# Antibody Fv variants against archaeal translation initiation factor 5A

The target was translation initiation factor 5A from Archaea, a small protein that assists the ribosome during protein synthesis.

Target sequence: MEKLFNSAKELKDGKYILIDDIPCRVVGIDTSKPGKHGAAKMRVTAIGVFDGQKKQWLGPSDQDVEVPIIDRGNAQIVSMNGNVAQLMDTTTFETFELTVPEEMLANAAPGKEVELLSAMGKKAIVRVR

Starting Fv sequences: VH: QVQLQESGPGLVKPSETLSLTCTVSGFSSSEDEWHWVRQAPGKGLEWLGVIDGKGQTTYNTPFTSRLTISVDTSKNQFSLKLSSVTAADTAVYYCARDFGGIPIHWGQGTLVTVSS VL: EIVLTQSPDFQSVTPKEKVTITCRASQSVGWNLHWYQQKPDQSPKLLIKHAEFLVSGIPSRFSGSGSGTDFTLTINSLEAEDAATYYCQQSLGGQTTFGQGTKLEIK

Predicted structure:
């Protein structure tokens, strides 16, 4: 199961939402004053977990939204080839490659542990420890 | 509401280990992360590191050889140890709750003076 | 390490005027730039998160803008209680840094 449904009014800063099937982390919510009979309108601003891009969702607060299932893990850097890390999952011992984000490259070295975030069949490095 | 309180000796001799504890009261969860930040008198804020509820840490690079952050979840406490201190380590030390990489709830801070 | 450089370091300001403080990052931080206020003998207080989002309970005279490397904190009608030191902070990649601070004093 890769995703769930939730009411938009349950969204808060730091929670996750799918926008166009892209997992995003909520960074801001603007809510308009409701009319006498309607749900409040919400503008949800979020940052894509994998692409770092700002995305927006607009709709009534009682509308269902899709919420990704987020999995966190850890891996050890086995080797580096440019900005590509060869990793070994510290729990499963599975090996794989991921690109290290530019801002993390100075800390990325063999032997270092990284934190992983997985959602919607994708995986990314979110922290070098 | 989450409340954080730093505690520990206010005076530490040079070359010794500075040791502080942050006690968390009110609401908290095992998925929270906790920061240490310091501020030398008249200077700006300096991030030291962060720890999660499982004890995994990330340290500010200049401190990796001297700094240890640990957590005791049974006491709702996390701790800082900074070895081999000098006068340059004199500062107000803050603990803070993390929210997505952002320290949002701060303790009052405690002054630690490094002096003979 | 991502260095954040604030400008100005110090400003003496008149109440009810607009104040602008800048923060420049040595490399892109995307939207991961936040603003704090610190009054004398107090802990820092978060004002703005993710460049532009006002924290609940913070007066609407505060606003933030920018992305990437260049960010601005604006106080649209300065009040006396806004005399404080302001810091930017980046939250990218597991290491965080603060700017050197901007001190505002009231004339």

The site consisted mostly of strands, with a helix and some loop residues alongside. In the starting complex, VL covered target V27, T45, I47 and K54 on the strands and reached target E103 on the helix. VH met the target's C-terminal arginines, R127 and R129, and both chains touched target D13 in a loop.

All structures and binding outcomes here were computed predictions, not experimental observations. Numbering is sequential along each chain and follows no antibody scheme. Each design was made from the best one so far, called the baseline, and compared with it.

## Design 1: VH Q56R

VH Q56, in CDR-H2, rested against target R129. Changing it to arginine was predicted to be favorable for binding. VH R56 kept that contact, reached target N74 and formed a salt bridge with target E113. Its length and positive charge probably let it use an acidic partner that glutamine had left untouched. This design became the baseline.

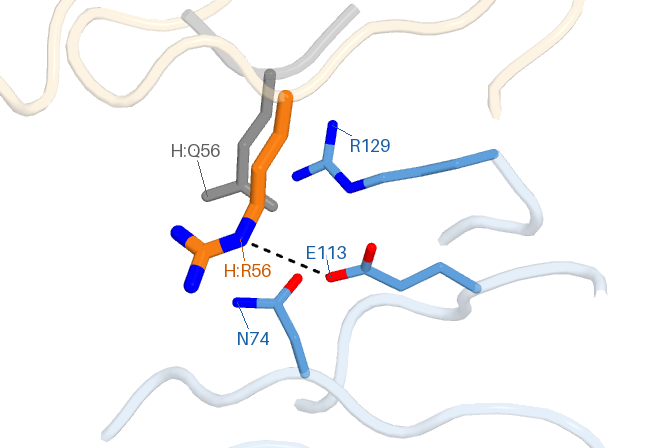
VH Q56R is shown with target N74, E113 and R129, with the old side chain in gray, the new one in orange and the target residues in blue. Each close-up shows one of several predicted models, with close polar atoms joined by dashes; a bond that most other predictions lack is treated as absent in the text.

## Design 2: VL Q27N

In the baseline, VL Q27 of CDR-L1 only grazed target E103. In the model, the Q27N variant seemed to bind about as strongly as the baseline. Asparagine, one carbon shorter, had no lasting contact with the target, which suggested that this peripheral touch contributed little. The change was not kept.

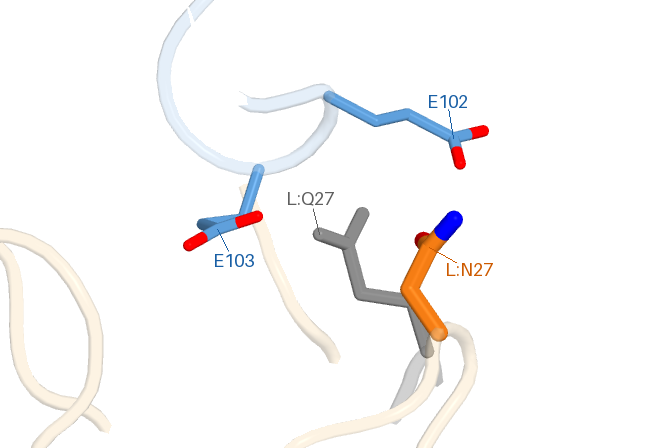
VL Q27N is shown with target E102 and E103.

## Design 3: VH R56K

Lysine replaced VH R56, which lay against target N74 and R129 and paired with target E113. The R56K variant was one to drop, predicted to bind far worse. No reliable bound structure emerged. Positive charge alone was evidently insufficient, perhaps because lysine lacks the flat, hydrogen-bonding end that arginine and glutamine share.

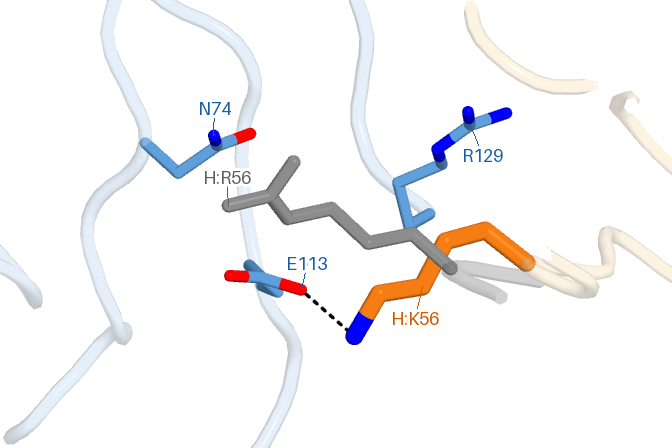
VH R56K appears beside target N74, E113 and R129.

## Design 4: VH T58D

VH T58, also in CDR-H2, leaned on target R129. Introduced into the binder, T58D gave a predicted affinity that was severely compromised, and it was discarded. The Fv could not be placed with confidence. An acid near an arginine might look complementary, but aspartate may have been poorly positioned to repay the cost of shedding its water.

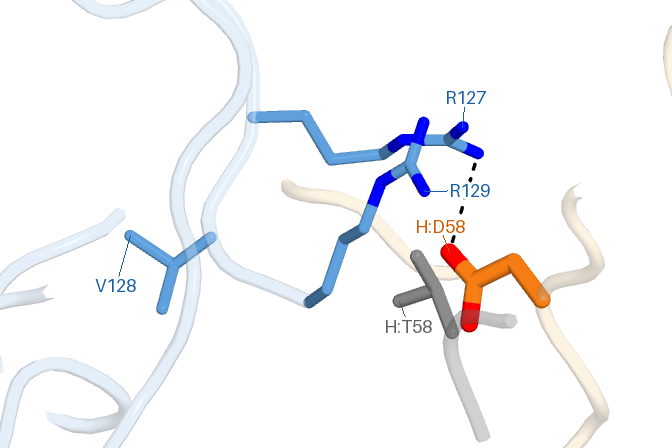
VH T58D is drawn with target R127, V128 and R129.

## Design 5: VL G93D

VL G93, in CDR-L3, brushed target M104, V126, R127 and V128. Aspartate there was predicted to be highly unfavorable for binding and was not retained. The model gave no trustworthy complex. With this largely nonpolar group of residues already close to the glycine, there was probably little room for a side chain, especially a charged one.

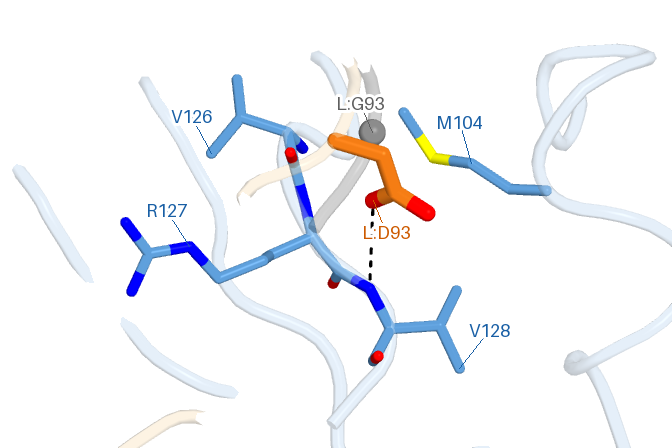
VL G93D is shown among target M104, V126, R127 and V128.

## Design 6: VH V50K

VH V50, in CDR-H2, made light contact with target R127. The V50K variant seemed, by prediction, to bind far less strongly than the baseline and was set aside. Its binding geometry was uncertain. A long, positive side chain could have repelled target R127 or disturbed that residue's salt bridge with VH E33.

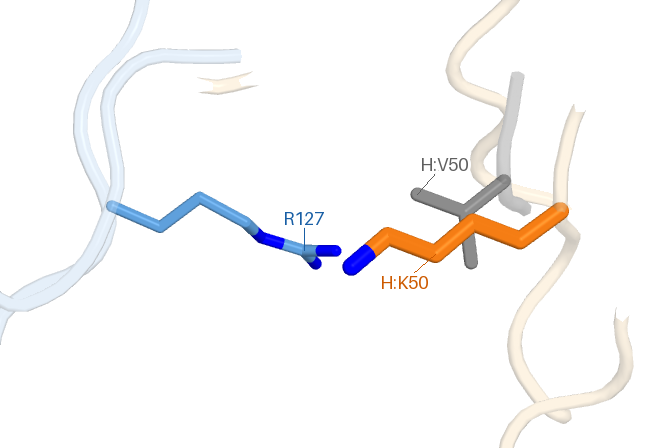
VH V50K appears next to target R127.

## Design 7: VH T58L + VL E52R

Leucine replaced VH T58, which touched target R129, and arginine replaced VL E52 of CDR-L2, which formed a salt bridge with target K54. This variant was a drop, with far worse computed binding and no dependable pose. Turning an attraction to target K54 into a repulsion was a plausible cause, although neither change was tested alone.

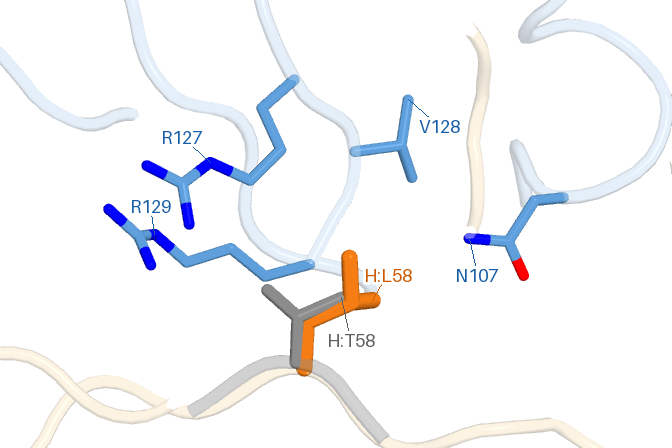
VH T58L, with the variant laid onto the earlier design's pose, is shown with target N107, R127, V128 and R129.

## Design 8: VH T58I + VL L92K

VH T58 sat against target R129, and VL L92 of CDR-L3 against target E103. Introduced together, T58I + L92K gave a modelled affinity that was compromised, so the baseline stood. VH I58 contacted target R127 and R129, while VL K92 stayed against target E103 and added a salt bridge to it. Elsewhere, VH R56 lost its bridge to target E113. That loss, or the removal of the threonine hydroxyl, may have outweighed the new contacts, but the blame could not be assigned to either change.

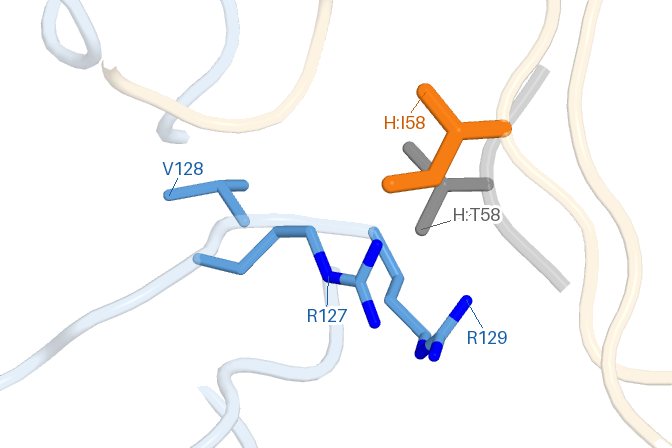
VH T58I is drawn beside target R127, V128 and R129.

## Design 9: VH T58Y

Tyrosine alone took the place of VH T58, the neighbor of target R129. The change was predicted to be very unfavorable for binding and was rejected. No convincing complex was obtained. Tyrosine retains a hydroxyl but carries it at the far end of a ring, which was probably too bulky for this position.

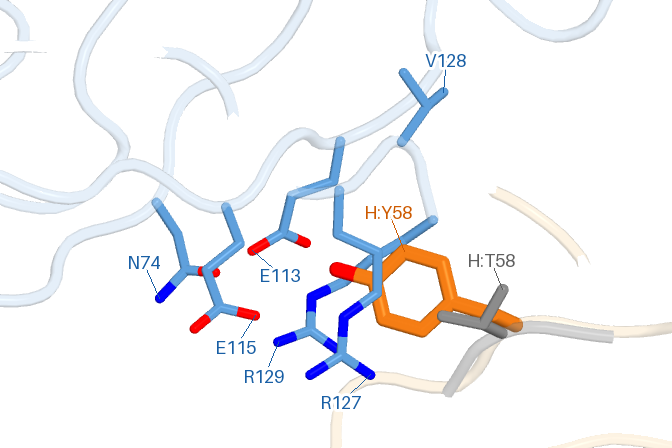
VH T58Y, superimposed on the earlier design's pose, is shown with target N74, E113, E115, R127, V128 and R129.

## Design 10: VH R56Y

VH R56 contacted target N74 and R129 and was bridged to target E113. As modelled, the R56Y variant seemed to bind much less strongly than the baseline, and arginine stayed. The bound arrangement was unresolved. Tyrosine could not form the salt bridge, but neither could the starting glutamine, so a poor fit of the rigid ring likely contributed.

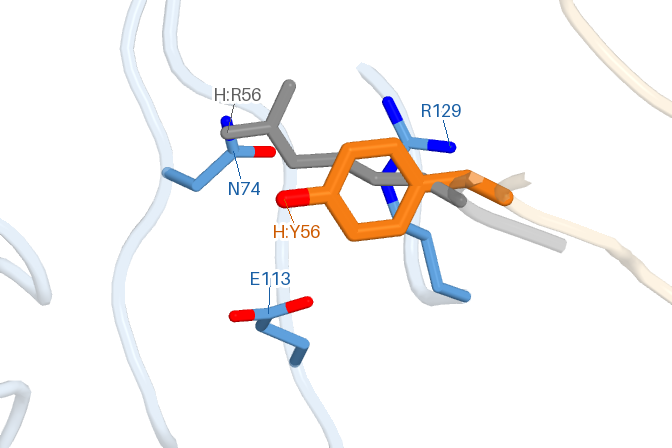
VH R56Y appears with target N74, E113 and R129.

## Design 11: VL L92Y + VL Q95L

In CDR-L3, tyrosine replaced VL L92, which lay on target E103, and leucine replaced VL Q95, which skimmed target N107. The variant was one to drop, expected to bind far worse. It yielded no credible pose. Added bulk beside the target's helix or the loss of a polar amide could have been responsible, and the effects could not be separated.

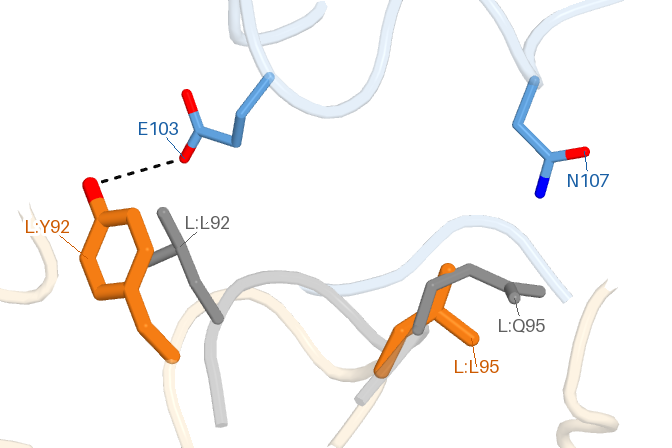
VL L92Y + VL Q95L is shown with target E103 and N107.

## Design 12: VL K49R

VL K49, a framework residue, lay against target D13 and formed a salt bridge with it. Introducing K49R gave a computed affinity that was badly compromised, and lysine was retained. The model could not position the Fv reliably. Because the charge was unchanged, the result suggested that this spot depended on the reach and compact tip of lysine.

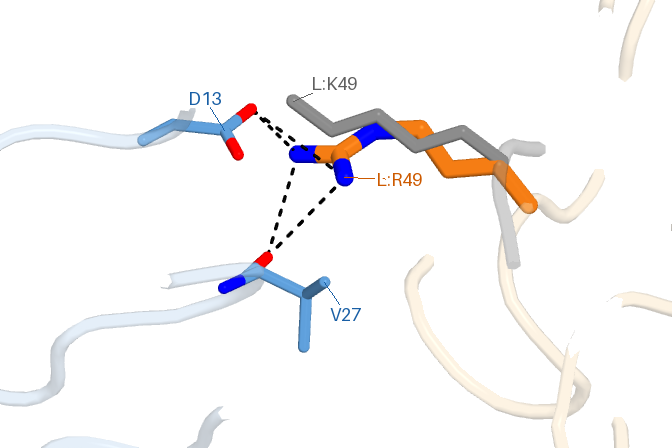
VL K49R is drawn with target D13 and V27.

## Design 13: VL G94P

VL G94, in CDR-L3, just reached target R127. Proline there was predicted to be strongly unfavorable for binding and was not carried forward. No well-defined complex resulted. Glycine allows backbone angles that proline forbids, so the change may have distorted the loop.

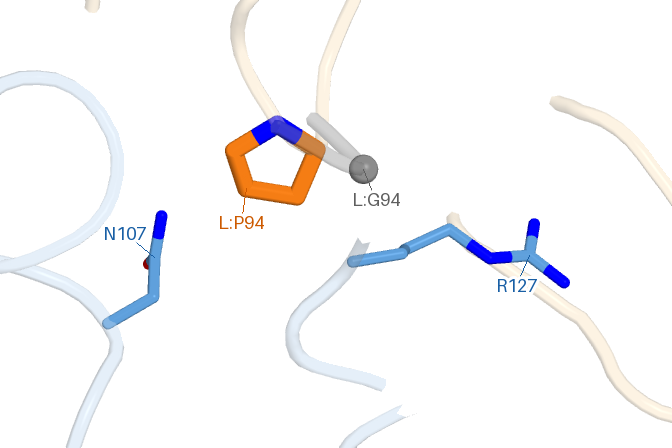
VL G94P appears near target N107 and R127.

## Design 14: VL W31Y

VL W31, in CDR-L1, rested on target I47 and K54. In the prediction, the W31Y variant seemed to bind far more strongly than the baseline, and it became the new baseline.

Tyrosine touched the same target residues. Elsewhere, VH T61 gained a hydrogen bond to target N107, and VL Q95 settled against that same asparagine. The salt bridges from VH D52 to target R129 and from VH R56 to target E113 disappeared. The smaller ring may have let the whole Fv seat differently, but the contacts alone did not explain so large a gain.

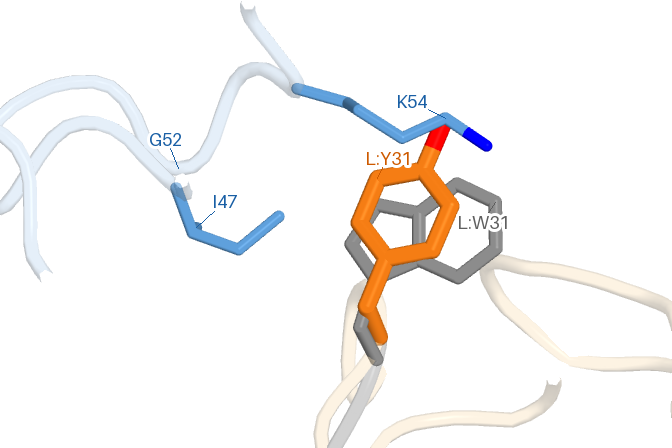
VL W31Y is shown with target I47, G52 and K54.

## Design 15: VH R56Q + VH G100M

VH R56, now without its acidic partner, lay against target R129, close to its like charge. It was returned to glutamine, while methionine replaced VH G100 of CDR-H3, which grazed target R25. The variant was a keeper, predicted to bind better, and both changes entered the baseline.

VH Q56 stayed against target R129 and hydrogen-bonded to target N74, and VH M100 lay on target G14 and R25. VH F99 also reached target G14, and hydrogen bonds appeared from VH T58 to target R129 and from VL K49 to the backbone of target V27. The recently gained contacts with target N107 were lost. Relief of charge repulsion and fuller CDR-H3 packing could each have helped, but neither change was isolated on this baseline.

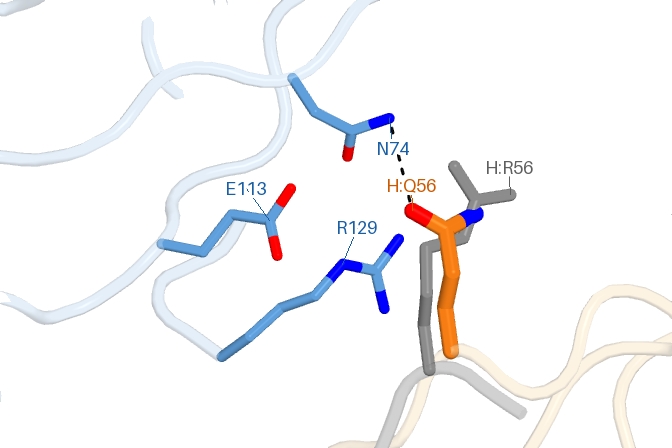
VH R56Q is drawn with target N74, E113 and R129.

## Design 16: VH Q56E + VL E52T

VH Q56 hydrogen-bonded to target N74 and touched target R129, while VL E52 paired with target K54. Together, Q56E + E52T gave a predicted affinity that was heavily compromised, and neither was kept. The complex could not be modelled with confidence. Removing the charge that faced target K54 was a likely factor, consistent with design 7, though replacing the VH amide with an acid could also have mattered.

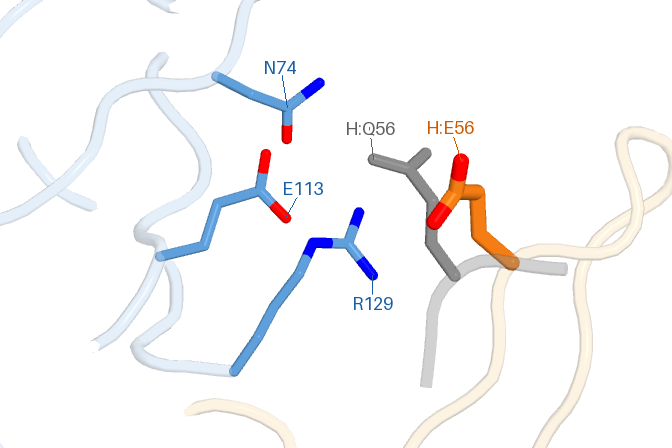
VH Q56E appears beside target N74, E113 and R129.

## Design 17: VH F99Y + VH M100G

In CDR-H3, VH F99 covered target D13 and G14, and VH M100 covered target G14 and R25. F99Y + M100G was predicted to be unfavorable for binding, and the baseline stood. VH Y99 retained only target D13, and VH G100 scarcely reached target R25. The hydrogen bonds from VH T58 to target R129 and from VL K49 to target V27 were also lost. This reversal of several gains from design 15 suggested a useful role for methionine, although the added tyrosine hydroxyl may have shared the blame.

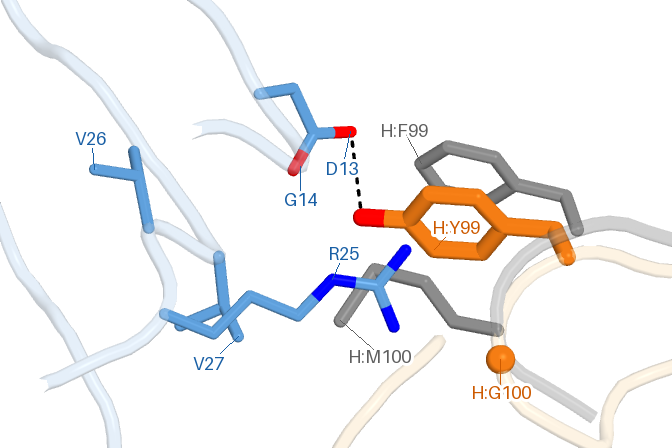
VH F99Y + VH M100G is shown with target D13, G14, R25, V26 and V27.

## The resulting Fv: VH G100M + VL W31Y

Design 15 was the best overall, with a confidently modelled interface and far better predicted binding than the start. Because VH position 56 had returned to glutamine, it differed from the start only by VH G100M + VL W31Y.

Final Fv sequences: VH: QVQLQESGPGLVKPSETLSLTCTVSGFSSSEDEWHWVRQAPGKGLEWLGVIDGKGQTTYNTPFTSRLTISVDTSKNQFSLKLSSVTAADTAVYYCARDFMGIPIHWGQGTLVTVSS VL: EIVLTQSPDFQSVTPKEKVTITCRASQSVGYNLHWYQQKPDQSPKLLIKHAEFLVSGIPSRFSGSGSGTDFTLTINSLEAEDAATYYCQQSLGGQTTFGQGTKLEIK

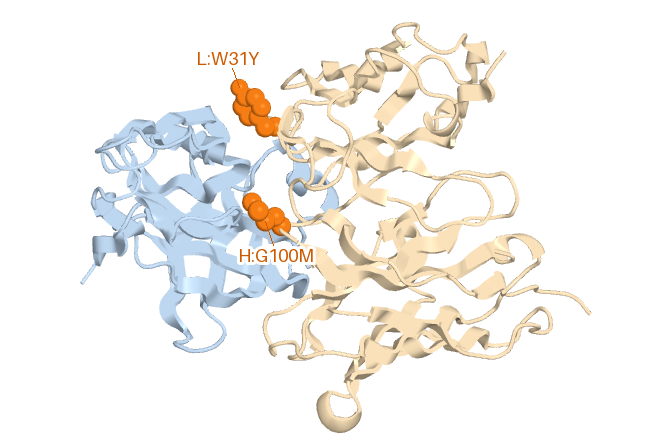
The whole final complex is shown with the target in pale blue, the binder in pale orange and the side chains that differ from the start, VH M100 and VL Y31, as orange spheres.

## What the predictions favored for this target

On the target's strands, the predictions favored aromatic cover. Tyrosine at VL 31, over target I47 and K54, was much preferred to tryptophan. VL H50 and VL F53 covered target V27, with the latter extending to target G28 and T45, though neither was varied. Over target D13, G14 and R25, the favored combination was phenylalanine at VH 99 and methionine at VH 100.

Around that packing, the best design matched charges: VL K49 with target D13, VL E52 with target K54, and the unvaried VH E33 with target R127. Arginine was no substitute at VL 49, and both designs that removed VL E52 fared far worse, each alongside another change.

Near target R129, the predictions favored a small, neutral threonine at VH 58 and a flexible hydrogen-bonding residue at VH 56. Arginine helped there when it reached target E113, whereas glutamine served in the best design. Beside the target's helix, leucine at VL 92 was never bettered, and VL 27 tolerated a shorter amide.

The predictions argued against lysine or tyrosine at VH 56, aspartate or bulky residues at VH 58, and lysine at VH 50 near target R127. They also favored keeping glycine at VL 93 and VL 94, where aspartate and proline, respectively, were very costly.